The target is the RNA-binding protein EIZ39_09855 from Bacillota.

Target sequence: MSYEKVKQATQLTIGMKQTLKAVEQGMVKEVFVAKDADPKVTGKIALLCKEKNIPVEIVDSMKQLGKACGIEVGAATAAILIHE

Starting nanobody (VHH), numbered sequentially along the chain: DVQLVESGGGLVQAGGSLRLSCAASGFTFSSYSIYWGRQAPGKGREWVSGISGSGSFIAYASSVKGRFTISRDNAKNTLYLQMNNLKPEDTALYYCVKAKRDIIFDEGYLSPNWYWGQGTQVTVSS

Folding the sequences together gives this model.
Amino acid sequence: MSYEKVKQATQLTIGMKQTLKAVEQGMVKEVFVAKDADPKVTGKIALLCKEKNIPVEIVDSMKQLGKACGIEVGAATAAILIHE
Amino acid sequence: DVQLVESGGGLVQAGGSLRLSCAASGFTFSSYSIYWGRQAPGKGREWVSGISGSGSFIAYASSVKGRFTISRDNAKNTLYLQMNNLKPEDTALYYCVKAKRDIIFDEGYLSPNWYWGQGTQVTVSS
Repeated sequence: MSYEKVKQATQLTIGMKQTLKAVEQGMVKEVFVAKDADPKVTGKIALLCKEKNIPVEIVDSMKQLGKACGIEVGAATAAILIHE
Repeated sequence: DVQLVESGGGLVQAGGSLRLSCAASGFTFSSYSIYWGRQAPGKGREWVSGISGSGSFIAYASSVKGRFTISRDNAKNTLYLQMNNLKPEDTALYYCVKAKRDIIFDEGYLSPNWYWGQGTQVTVSS
């Protein structure tokens, strides 16, 4: 279950800017993208992840992704980090 | 038990500088992002800045960018905020904040349900 991976992760990025930075630095294990997020922004990260062979999972909504991350707001994207 | 103890606040004239410290204990400090938040009188809590465990991810609220510098010393379990060119609108109770899990934000989110210190008062006079 995709949300369970996010709930159990020890370290996350949340938001497109920090997630893109972490992907570029090779620090990301897996990326999650909400289905209802702005595709102009999420498409950019999906393309970079494909180039770097990082798994990307599409999840139901920003609200559910935010809840899985343990926050009270929606999240367009989140990444599970390998470890800093 | 997570403990966050802020210090370094005070009364300062506009244009002045202060350096805030936050002493952390009860968790592996170097493994977590830590934040500065603030609350002005009669207003809600505001995210100010955040720094990742290693210091590789740093972010600032637009209202303080270029004036405030966040840093950490993992050997001393201490978070810092260097505040330069202070303005009266920077007057607030400043908090050290830790999430329940290691989260790195680019949007300045702070949950009231996270760990917050007691705060240190910064007052900037004209």

All structures and binding outcomes here are computed predictions, and none has been measured.

The first variant carries G53K, in the binder's CDR2, and is predicted to bind better. Glycine has no steady contact with the target, whereas lysine lies against target E84, and binder S56 now packs there too. A positive side chain plausibly suits this acidic residue, although no salt bridge is modelled. The variant becomes the parent sequence, on which further substitutions are made.

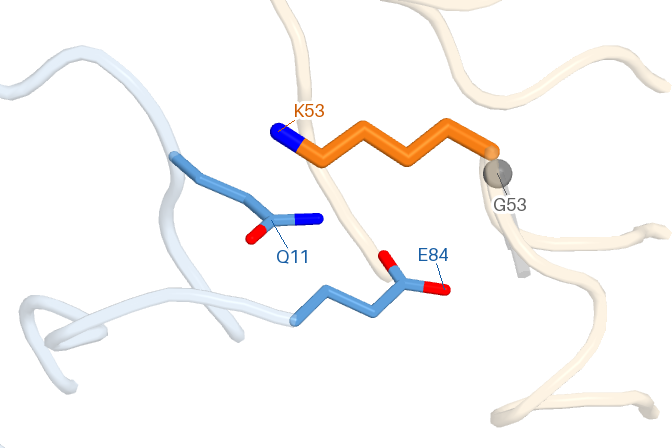
G53K beside target Q11 and E84, with the old side chain in gray, the new one in orange and target residues in blue. In every panel, a dashed line is a polar contact in that particular model; some don't hold up in repeat predictions, and the text doesn't count them.

With I104R, in CDR3, the modelled interaction gets weaker. Arginine keeps the backbone hydrogen bonds to target L12 and I14, still touches T13, reaches L81 and forms a salt bridge with E84. However, isoleucine's packing against Q11 and Q18 is lost, and binder S54 and S56 give up contacts. The new ion pair apparently does not repay these losses.

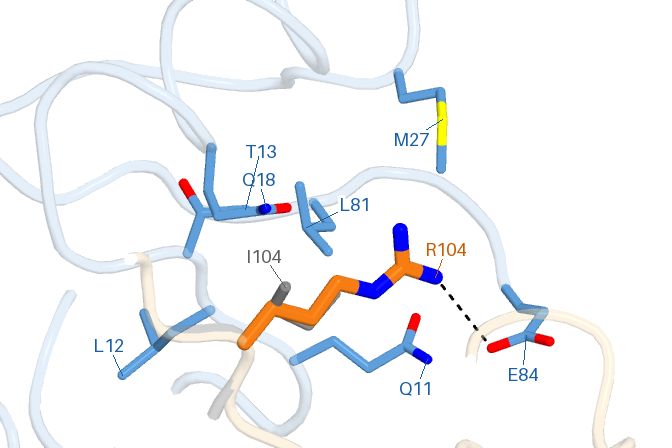
I104R among target Q11, T13, Q18, L81 and E84.

R101L, also in CDR3, is predicted to weaken binding. Arginine hydrogen-bonds to the backbone of target V6, A9, A68 and C69, bridging stretches far apart in sequence. The leucine side chain cannot donate hydrogen bonds to carbonyl oxygens, a likely cause, though the model gives it no reliable placement.

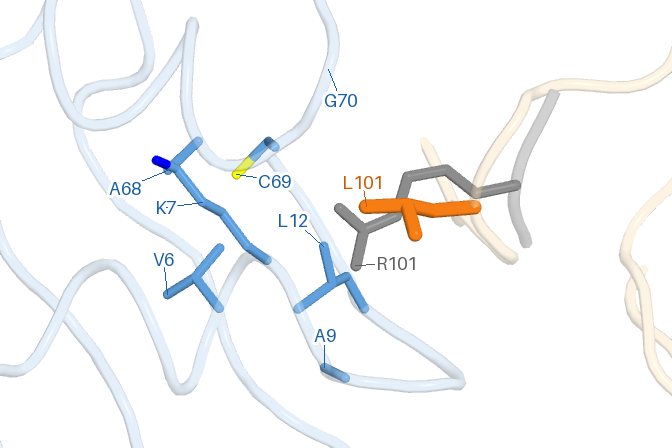
R101L near target V6, A9, A68 and C69.

The CDR2 substitution F57Q makes predicted binding much weaker. Phenylalanine rests on target K21, A22 and M27, which offer a largely nonpolar surface. The glutamine variant cannot be positioned with confidence, but a flexible polar amide is presumably a poor cover for that patch.

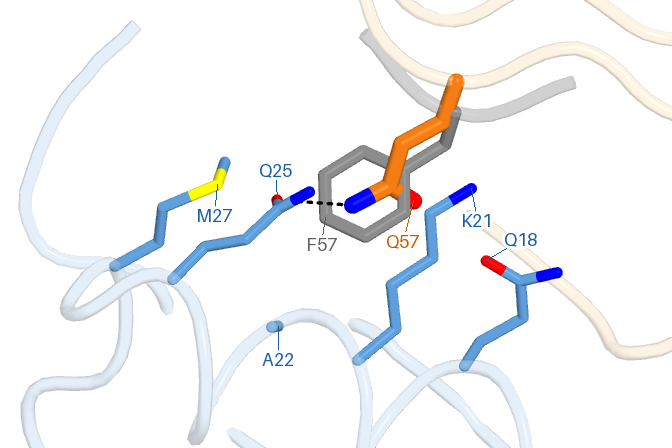
F57Q near target K21, A22 and M27.

A variant with I104Y is much less likely to bind, by the model. Isoleucine fits among target Q11, T13 and Q18 while its backbone pairs with the target strand; where tyrosine would sit is uncertain. Since arginine also does worse, the site seems to prefer a compact hydrophobic side chain.

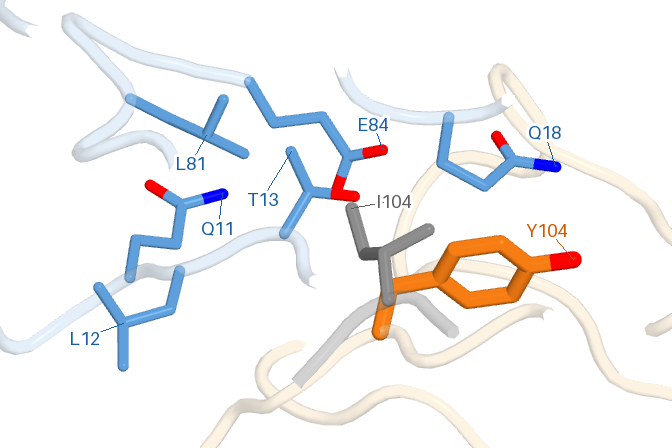
I104Y among target Q11, L12, T13 and Q18.

Under R101F, the modelled interaction gets much weaker, and no dependable arrangement emerges. Like leucine, phenylalanine offers bulk without side-chain donors for the target backbone. Together the two results suggest that arginine's guanidinium group is what matters here.

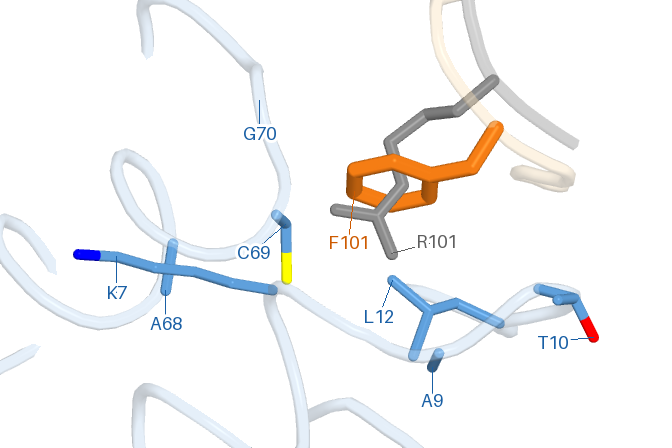
R101F near target K7, A9, A68 and C69.

D106K, in CDR3, is predicted to strengthen binding. Aspartate hydrogen-bonds to the backbone of target M16, K17 and Q18, at the start of a helix, while lysine instead packs against I14 and V73. Its binder neighbours adjust: F105 moves from target I14 and I71 to Q18, and E107 gains a salt bridge with target K17. The benefit may come from adding nonpolar contact at 106 while another acid attends to the helix. D106K joins G53K in the parent sequence.

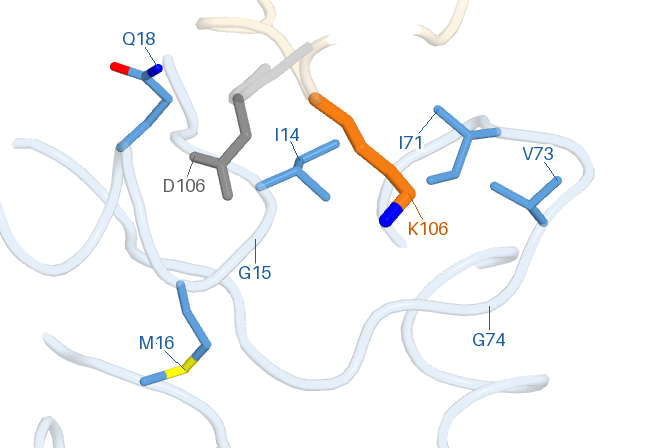
D106K with target I14, G15, M16, Q18 and V73.

Predicted binding is much weaker with F105R. The parent's phenylalanine touches target Q18, but arginine lies against I14 and I71, and binder K106 loses its contacts with target I14 and V73. Placing a charge on this hydrophobic patch, and displacing a neighbour from it, is probably costly.

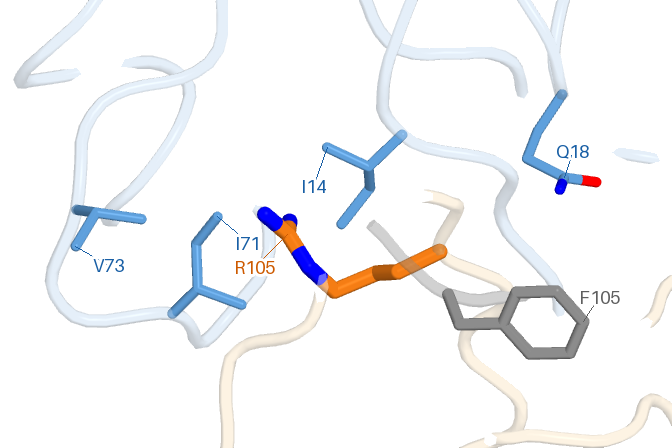
F105R with target I14, Q18, I71 and V73.

F105V is predicted to bind much worse. Valine only grazes target I14 and Q18, while binder R101 and K106 lose packing against target L12 and V73, respectively. Hydrophobicity alone seems insufficient, and the position appears to need the reach of a large nonpolar side chain.

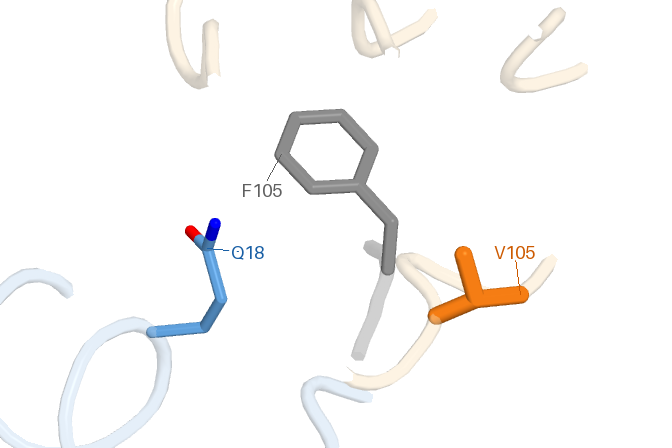
F105V beside target Q18.

S111G, further along CDR3, leaves the nanobody much less likely to bind, by the model. Serine hydrogen-bonds to target E72, and glycine makes no lasting contact. Loss of the hydroxyl is the simplest explanation, and added loop flexibility may contribute.

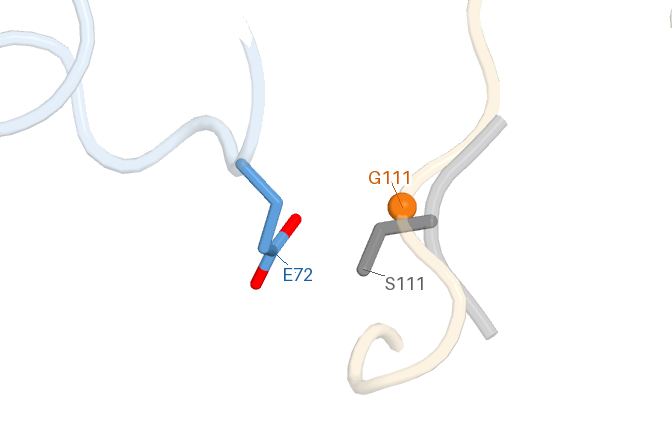
S111G beside target E72.

K53G restores the original CDR2 residue, and the modelled interaction gets much weaker. Lysine's packing and backbone hydrogen bond with target E84 disappear, as does the bond from binder S52 to E84. In CDR3, D102 loses its backbone pairing with target L12, and I104 its contact with target Q18. Lysine thus appears to help seat both loops, and it stays.

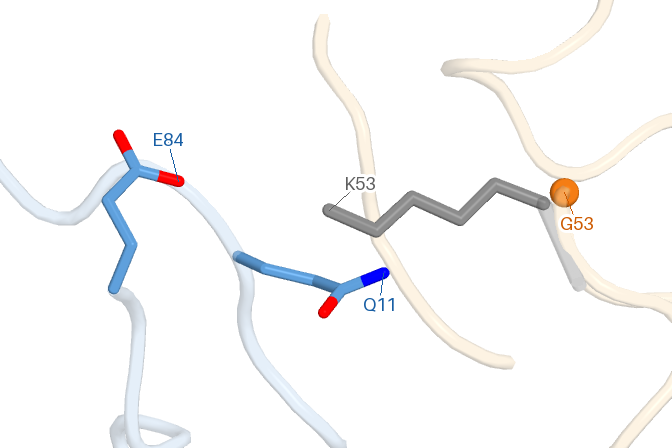
K53G beside target Q11 and E84.

With K106F, predicted binding is much stronger. Lysine's contacts with target I14 and V73 give way to a ring resting on Q18. Binder F105 leaves Q18 and returns to target I14, while binder I103 gains packing against target L12, and binder F57 against target T13. The gain plausibly reflects better hydrophobic packing across several positions. F106 replaces K106 in the parent sequence, alongside K53.

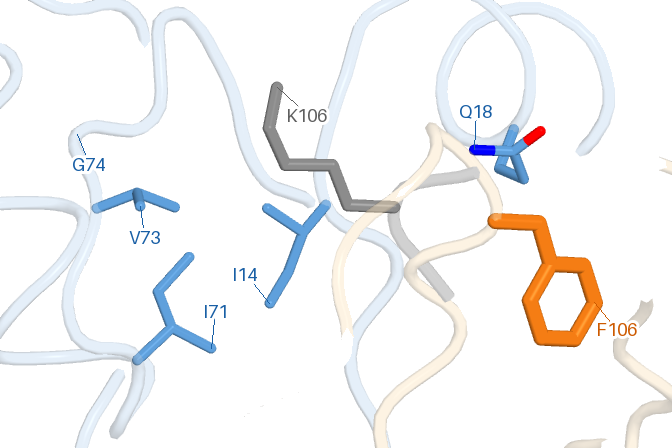
K106F with target I14, Q18, I71 and V73.

The D102G variant is predicted to bind much worse. Aspartate packs against and hydrogen-bonds to target Q11, and its backbone pairs with L12. The model settles on no trustworthy structure with glycine, which lacks the side chain and may make this stretch too flexible to pair well.

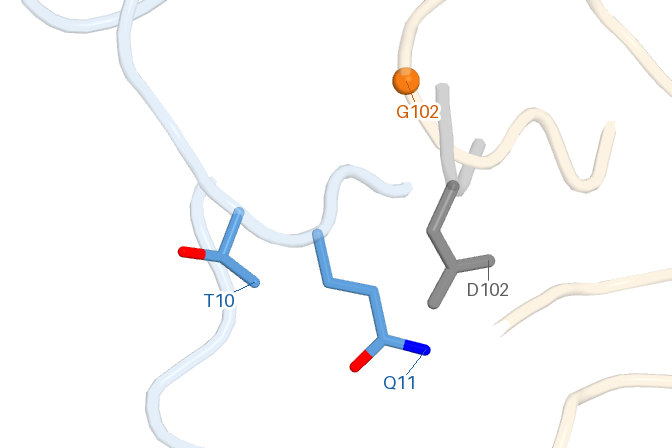
D102G near target T10 and Q11, with the variant laid onto the parent's pose.

Y109K, in CDR3, is predicted to weaken binding greatly. Tyrosine covers target I71 and V73 and hydrogen-bonds to both the backbone and the side chain of E72. Lysine holds no stable contact despite the nearby acid, suggesting that an opposite charge cannot replace a well-fitted ring.

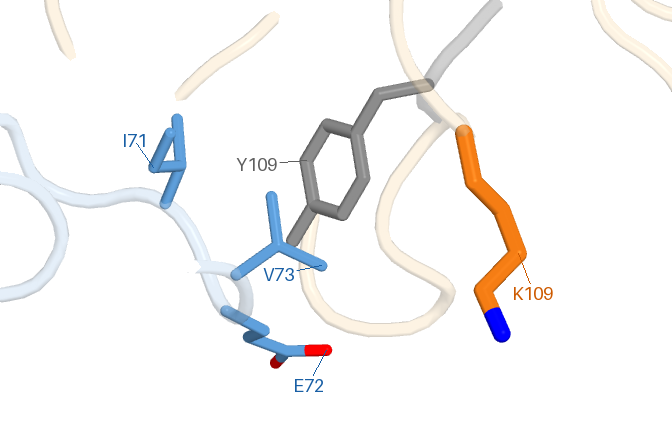
Y109K beside target I71, E72 and V73.

After D102S, the modelled interaction gets much weaker. Serine bonds to the backbone of target T10, in place of aspartate's contacts with Q11 and L12. Binder F105 and F106 gain packing, but S56, F57 and I103 lose contacts. As with glycine, the result suggests that aspartate keeps the loop aligned, outweighing its proximity to the like charge of target E84.

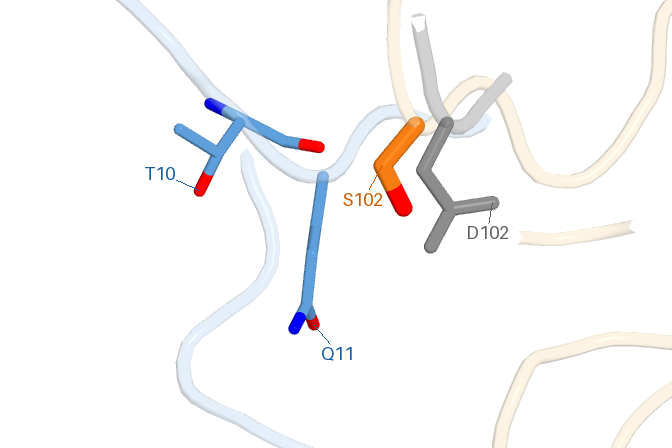
D102S near target T10 and Q11.

The variant carrying Y109F is much less likely to bind, by the model, and its geometry is uncertain. Phenylalanine keeps the ring but lacks the hydroxyl that can bond to target E72. Taken with the lysine result, this suggests that the site needs a polar group held in place by a rigid ring.

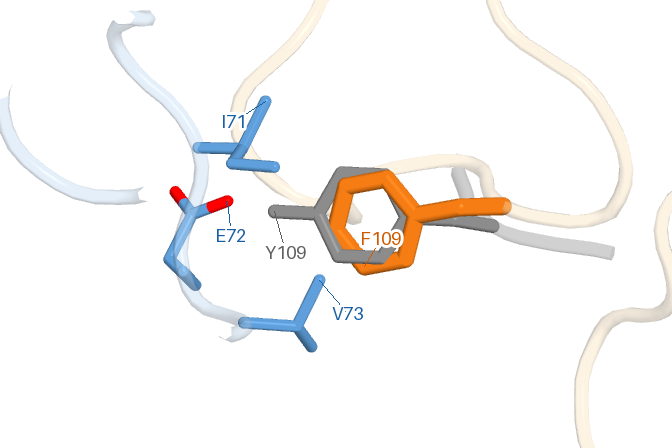
Y109F beside target I71, E72 and V73.

F57Y adds a hydroxyl in CDR2, and predicted binding is much weaker. In the parent sequence, phenylalanine now touches target T13, Q18, K21, A22, M27 and E84. Tyrosine retains K21, A22 and E84 but loses the rest. Both this and the glutamine result point to a site that accommodates polar groups poorly.

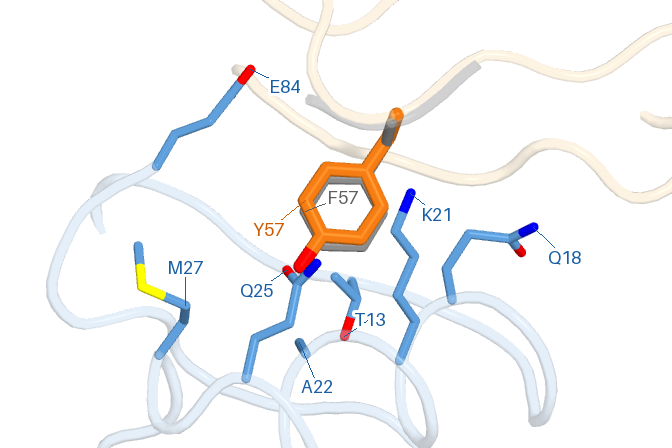
F57Y among target T13, Q18, K21, A22, M27 and E84.

N113D, in CDR3, leaves predicted binding about the same. Asparagine's hydrogen bond to target E72 is replaced by a close approach of two negative charges. That would ordinarily be unfavorable, so the contacts do not explain the tolerance. The parent sequence keeps N113.

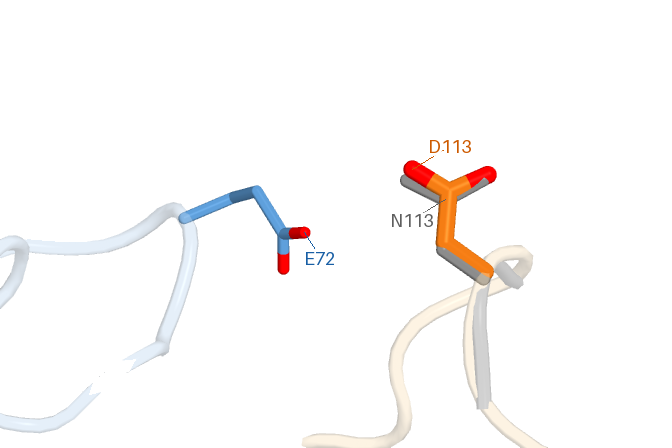
N113D beside target E72.

With E107W, the nanobody is predicted to bind much worse. Glutamate lies against target G15 and hydrogen-bonds to the backbone of M16 and K17, whereas tryptophan keeps only the G15 contact. Binder F57 also loses touch with target T13. The first turn of a helix exposes backbone NH groups, which probably favor a carboxylate over an indole ring.

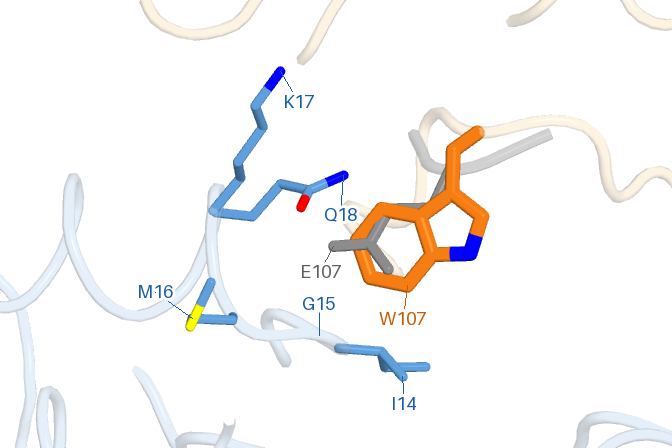
E107W near target G15, M16 and K17.

The best design overall carries G53K and D106F, the latter reached by way of lysine. It is predicted to bind much better than the starting nanobody, and its interface is modelled with confidence.

Final sequence: DVQLVESGGGLVQAGGSLRLSCAASGFTFSSYSIYWGRQAPGKGREWVSGISKSGSFIAYASSVKGRFTISRDNAKNTLYLQMNNLKPEDTALYYCVKAKRDIIFFEGYLSPNWYWGQGTQVTVSS

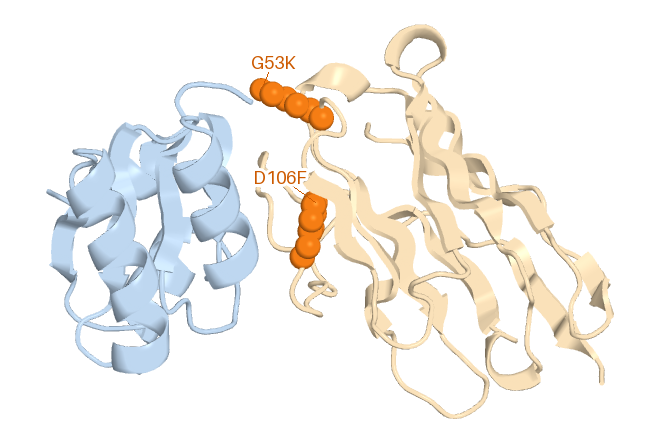
The final complex, with the target in pale blue, the binder in pale orange and the side chains from G53K and D106F as orange spheres.

The predictions favor a binder whose CDR3 pairs its backbone with target L12 and I14, using aspartate at 102 and a compact hydrophobic residue, isoleucine, at 104. Phenylalanines at binder 105 and 106 cover the target's I14, I71 and V73 patch and its Q18, respectively. Around this core, the favored polar groups often engage target backbone: arginine at 101 for the carbonyls around V6, A9 and A68, an acid at 107 for the helix start at M16 and K17, and tyrosine at 109 for E72, assisted by serine at 111. In CDR2, they favor phenylalanine at 57 against target K21, A22 and M27, with lysine at 53 and the neighbouring serines gathered around target E84.

By the same predictions, the changes to avoid are glycine at binder 53, 102 or 111, serine at 102, hydrophobic replacements at 101 or 107, polar groups at 57, longer or bulkier residues at 104, a small or charged residue at 105, and loss of the tyrosine hydroxyl at 109. Position 113 tolerates aspartate, while a new salt bridge that displaces existing packing, as at 104, is not expected to strengthen binding.